Substitutions in an antibody Fv against an EfeO-type cupredoxin-like domain-containing protein

The target was an EfeO-type cupredoxin-like domain-containing protein, possibly just one domain of it: MSEKNYNYYPSEIKVKANQPVEITLDDKVVGCLRAFTIRDLGVSKYARTPDEKIIFTPNKKGTFTFSCSMGMGYGKIIVE

The starting Fv, numbered sequentially along each chain, was: VH: QVQLQQPGAELVKPGASVKVSCKASGYTFTDVLIYWVKQRPGQGLEWIGRIYTANDRINYNQKFKGKATLTVDKSSSTAYMQLSSLTSEDSAVYYCAINTHDGDLLMNYWGQGTSVTVSS VL: DIVMTQSQKFMSTSVGDRVSVTCKASQNGGFILAWYQQKPGQSPKALIYSTDIRFSGVPDRFTGSGSGTDFTLTISNVQSEDLAEYFCQQNGRYSSTFGAGTKLELK

Predicted complex (target, then binder):
């Protein structure tokens, strides 16, 4: 993932339920956007460097919001 | 521990301007959300605007566009709010507050408030 | 703009009670919800962020809940020091607006 127009880029991602998902935030992502959160999937990780990985396995299907901890950026994760 | 220092009181005349400071001791404004809040006596909290220092983005409450101007001096860890064209409706307590991270934890700190009194 | 509505301006309670303060957003999603406490003559104090996460040092009798547009701050086993005004706040991409507040009073 990257940052564009003060938001996550891409701001919509699709993944498969019950499969491991790995997200990295590149060096263009600054500030609170590095504190990546998907509340409905129990994901919360502050990735300090581009090499840190956000790893989770979504256990339910649907469309969920991902955001930063301060509400500065948002996106959707679609779990199919 | 972060402490935000604001002047306690400002007495100003109608039509003038005032610049309220908010200085953080022992902390650098590199990745903080700084926001300002108005509270008239016996009233609730009214958001004025905010600066996010990691990308310098500023947002204003539409009600306060043209009234309030927010700036930050990162080298001195001081935020400023200037209120212009003061009227009696601007008499209130003004708080600065910040959100920031300590590791994975979100932290929140408030100044003590500045009482602005507009009197003729 | 996202409008945060606290429909009850006042709530009466007794020490030991369980009370719930409600907050309704004009928009589903696109913000992070927080709760604040303000005692007379004091600055606000943050209680909850991200709907249900307590700030450090906040007693566990304060719980946040909700989804969509409907959010609740619940205070179990109310103490006398909990008599204060409670505000919800949204933090979204463009604004950080507050509800009008709910004053918790002793019966």

All structures and binding effects here were computed from modelled interfaces, not measured.

With VH N99S in place, predicted binding was about the same as for the starting design. The asparagine, in CDR-H3, had rested against the target's loop residue M70, which the shorter serine hardly reached, while VH H101 picked up target A35. The asparagine's contact apparently counted for little, and the starting design remained the baseline.

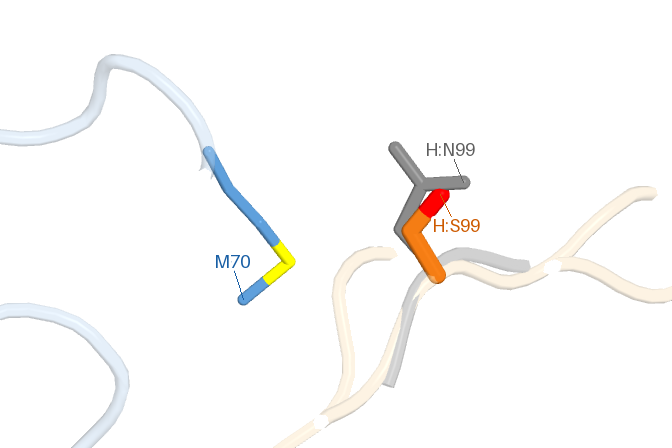
VH N99S beside target M70, with the old side chain in gray, the new one in orange and the target in blue. Here and below, any dashes link polar atoms that lie close in one sampled model; the description keeps to bonds found in a majority of the models.

Given VL S50L, the Fv was expected to bind better. In CDR-L2, serine had only grazed target R39. Leucine lay against target T37, R39 and S69 and made a backbone hydrogen bond to R39, so its larger, nonpolar side chain probably filled spare room. Elsewhere, VH D104 gained a salt bridge to target R48, while VL G30 and F31 lost hydrogen bonds to target Y74. This mutant became the baseline.

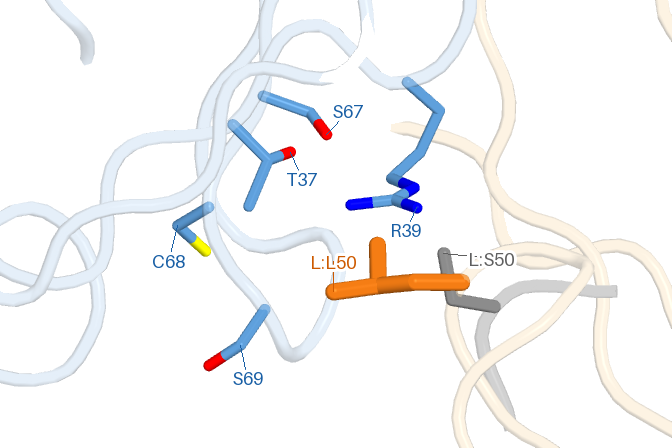
VL S50L with target T37, R39 and S67 to S69.

In terms of predicted binding, VH L106Y with VL L50T was a step backward. The CDR-H3 tyrosine kept leucine's contact with target M70 and added a hydrogen bond to the S69 backbone, but VH N99 lost touch with M70. Threonine retained only target T37 from the three residues VL L50 had covered. That shrunken contact was a plausible cause, though the tyrosine may have contributed.

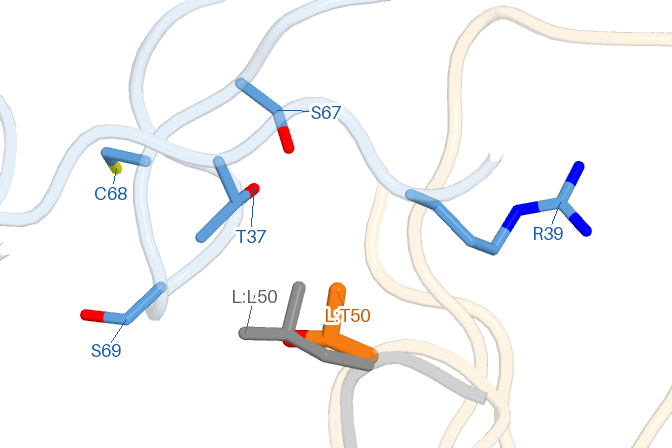
VL L50T with target T37, R39 and S67 to S69.

Modelled binding after VH D31E and D104V was far weaker. D31, in CDR-H1, had merely brushed target G31, whereas D104, in CDR-H3, had paired with target R48, something uncharged valine could not do. The mutant could not be placed reliably on the target, so blaming the lost charge remained a guess.

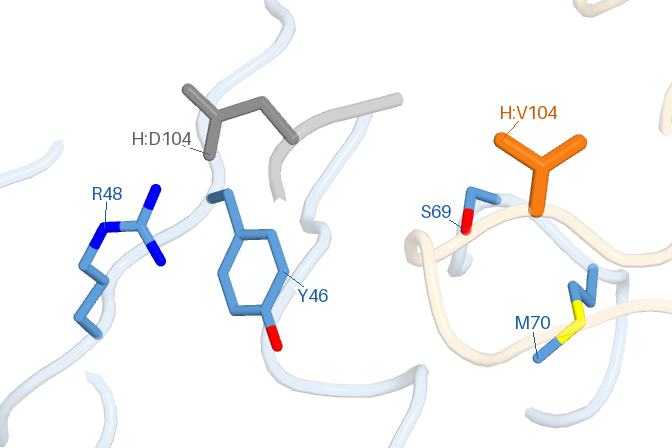
VH D104V, laid onto the earlier design's pose, with target Y46, R48, S69 and M70.

With VH R50G and VL R93S in place, binding was predicted to be weaker. The CDR-H2 arginine had leaned on target M72. The CDR-L3 arginine had hydrogen-bonded to the backbone of target N5, Y6 and M72 and lain against N7 and Y74. Neither glycine nor serine has that reach, although the new binding mode was too uncertain to show what was lost.

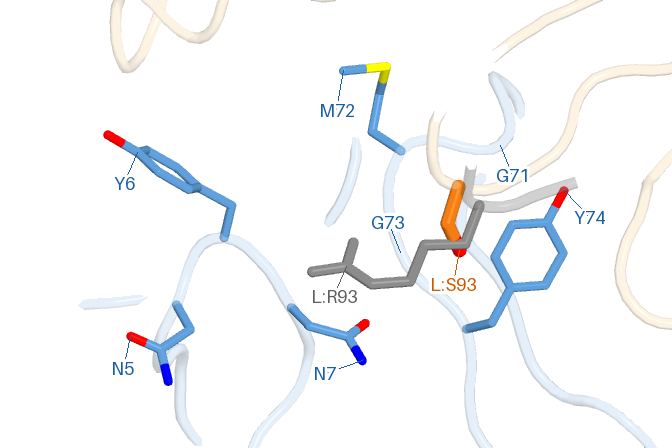
VL R93S with target N5 to N7 and G71 to Y74.

Given VH N55Y and H101F plus VL I32T and G92P, the Fv was expected to bind worse. In the baseline, VH N55 had touched target Y6, VL I32 had met M70 and G71, and VL G92 had skimmed G71 and Y74. VH H101 had contacted target C32 and M70 and hydrogen-bonded to S69. Phenylalanine lacks histidine's hydrogen-bonding nitrogens, and proline restricts a loop, but no dependable pose emerged to implicate either.

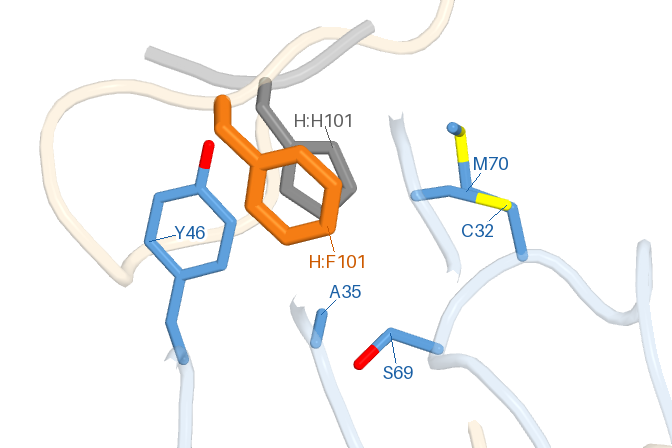
VH H101F with target C32, A35, Y46, S69 and M70.

For predicted binding, VH Y52D with VL I32T was an improvement. In CDR-H2, aspartate gave up tyrosine's contacts with target C32 and M70, keeping only M72. In CDR-L1, threonine traded target M70 for Y74, adding a backbone hydrogen bond there. VH A54 also reached target V30, and VH D104 lost its salt bridge. Smaller side chains may have let the Fv settle differently. Both were carried forward, including the threonine that had just been part of a poorer mutant.

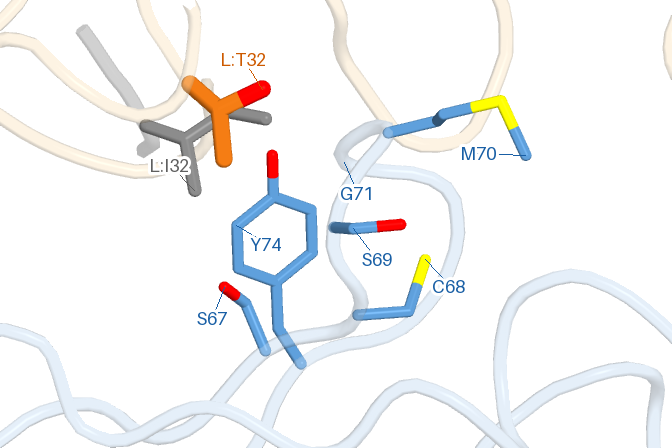
VL I32T with target S67 to G71 and Y74.

Computed binding after VH N99G and VL N91A was far weaker. The VH asparagine had touched target M70, and the VL one, in CDR-L3, had made a backbone hydrogen bond to target Y74. Alanine could in principle keep such a bond, so altered loop shape was one possibility, but the mutant gave no trustworthy pose to check.

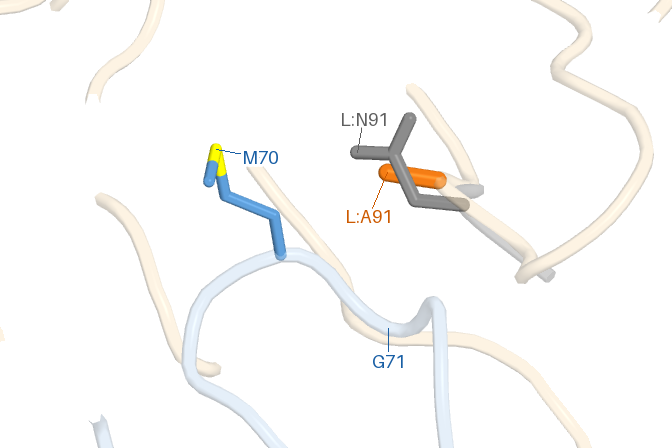
VL N91A, laid onto the earlier design's pose, with target M70 and G71.

With VH L106G and VL F31V in place, predicted binding fell far below the baseline. Leucine had covered target M70, and phenylalanine's backbone had hydrogen-bonded to target Y74. Neither replacement held a lasting contact, and VH H101 shifted toward target G31 and C32, losing its bond to S69. Stripping nonpolar cover from the methionine probably hurt, though the two substitutions were not separated.

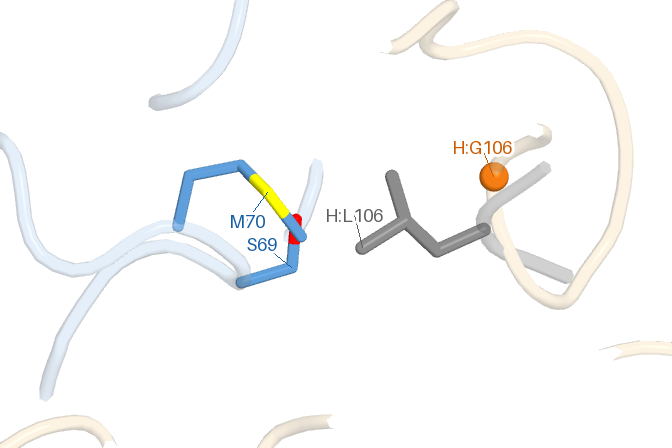
VH L106G with target S69 and M70.

Given VH N99F and VL G30N, the Fv was expected to bind better. Phenylalanine met target M70, as asparagine had, but offered a broad ring well suited to methionine. The new CDR-L1 asparagine rested on target Y74, which glycine had scarcely touched. VH Y35 also joined in at M70, and VH R57 gained a hydrogen bond to the target's M72 backbone. Either substitution could have driven the gain, and both entered the baseline.

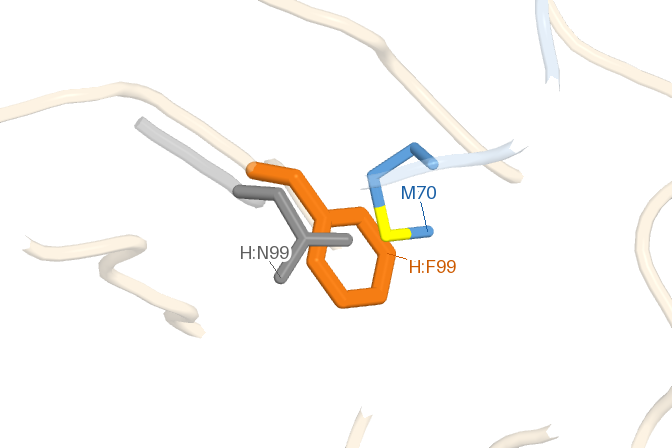
VH N99F with target M70.

In predicted binding, VH D31N with VL T51I was neither a gain nor a loss. Asparagine stayed as marginal to target G31 as aspartate had been, and isoleucine leaned on target R39 as threonine had. With the contacts unchanged, these positions seemed tolerant, and the baseline stood.

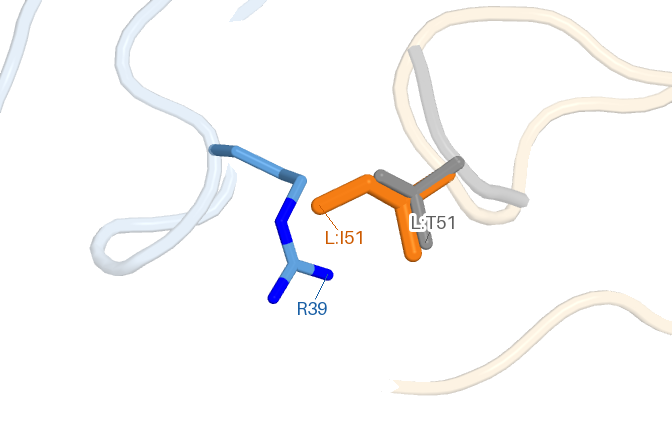
VL T51I with target R39.

Modelled binding after VH G103E was about the same. Like glycine, the CDR-H3 glutamate barely reached target Y46, and its charge found no partner. It was not kept.

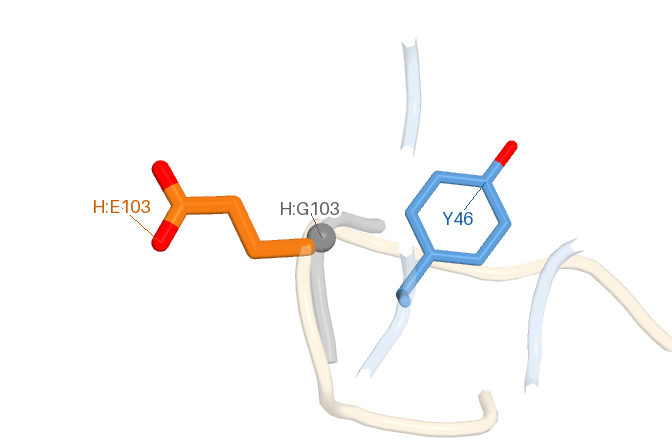
VH G103E with target Y46.

With VH R57Y and F99N plus VL L50N and N91S in place, predicted binding was weaker. Tyrosine kept target Y6 but lost arginine's hold on M72. VH N99 still touched target M70, but VH Y35 and the new VL S91 did not. VL N50 only grazed target T37 and R39, echoing the contact lost with threonine. Several parts of the interface thinned together, so no one substitution could be blamed.

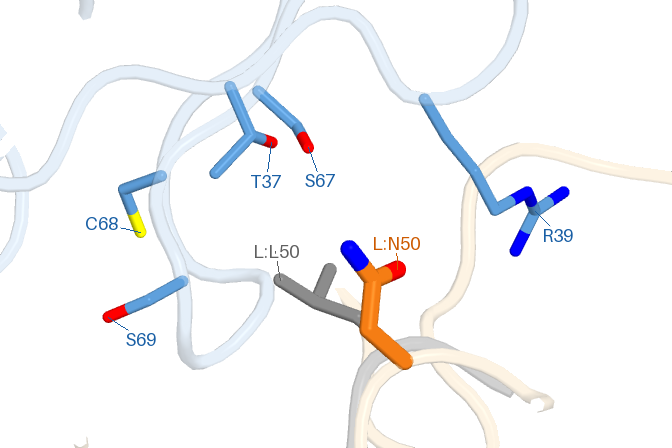
VL L50N with target T37, R39 and S67 to S69.

Given VH R50K and A54I, the Fv was expected to bind far worse. Lysine still met target M72, and isoleucine added target G31 to alanine's contact with V30. However, VH R57 lost its packing and hydrogen bond at M72. The substitutions may have disturbed CDR-H2, but the contacts did not fully explain so large a drop.

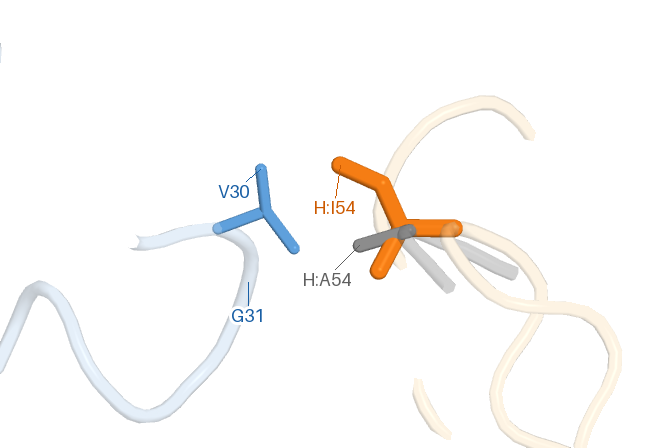
VH A54I with target V30 and G31.

In terms of predicted binding, VH D52L, G103E and L105D with VL Y94F made an improvement. Leucine settled against target G31, whereas aspartate had by then been barely touching M72. VH E103, which had made no difference alone, now formed a salt bridge with target R48. VH D31 and R57 gained hydrogen bonds to the backbone of target G31 and Y6, respectively. VH position 105 and VL position 94 had no stable contact before or after, so any effect of theirs was probably indirect. All four were kept, with the credit unresolved.

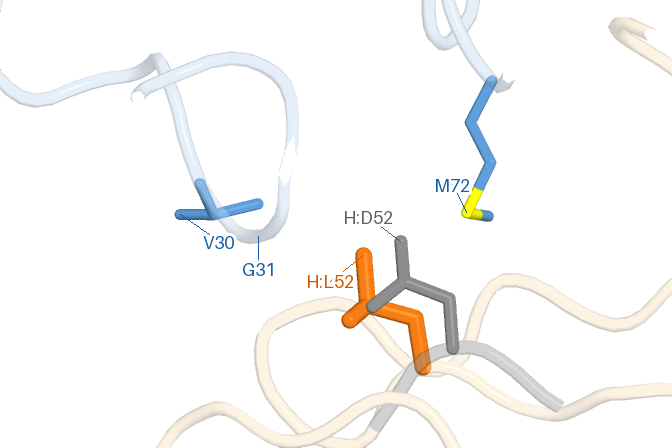
VH D52L with target V30, G31 and M72.

That mutant was the best overall, predicted to bind far better than the start, with a confidently modelled interface. It carried VH Y52L, N99F, G103E and L105D, and VL G30N, I32T, S50L and Y94F: VH: QVQLQQPGAELVKPGASVKVSCKASGYTFTDVLIYWVKQRPGQGLEWIGRILTANDRINYNQKFKGKATLTVDKSSSTAYMQLSSLTSEDSAVYYCAIFTHDEDDLMNYWGQGTSVTVSS VL: DIVMTQSQKFMSTSVGDRVSVTCKASQNGNFTLAWYQQKPGQSPKALIYLTDIRFSGVPDRFTGSGSGTDFTLTISNVQSEDLAEYFCQQNGRFSSTFGAGTKLELK

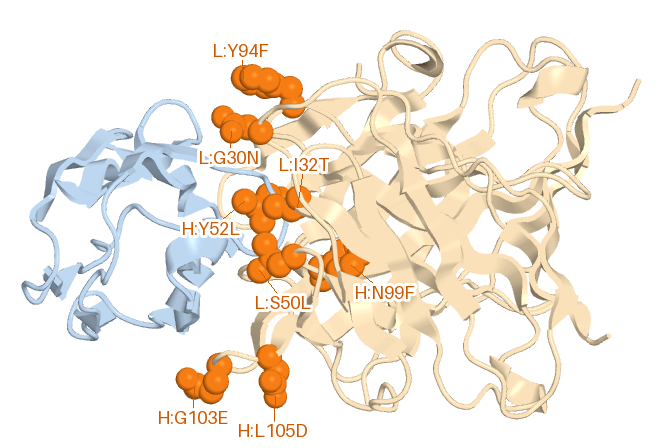
The final complex, with the target in pale blue, the Fv in pale orange and side chains that differ from the start as orange spheres.

Taken together, the predictions favored nonpolar and aromatic cover for target M70, from VH L33, Y35, F99 and L106, and arginines at VH 50 and 57 beside target M72. Target Y74 suited modest polar residues at VL 30, 32 and 91, with VL R93 reaching across to target N5 and N7. The best design also had VH H101 hydrogen-bonded to target S69, VH L52 on target G31, and acids facing the target's arginines, VL D52 at R39 and VH E103 at R48.

The clearest single preference was for leucine at VL 50, over target T37 and S69. What the predictions disfavored, always within combined mutants, was returning to small polar residues there, putting glycine at VH 99 or 106, replacing the interface arginines, and enlarging VH A54.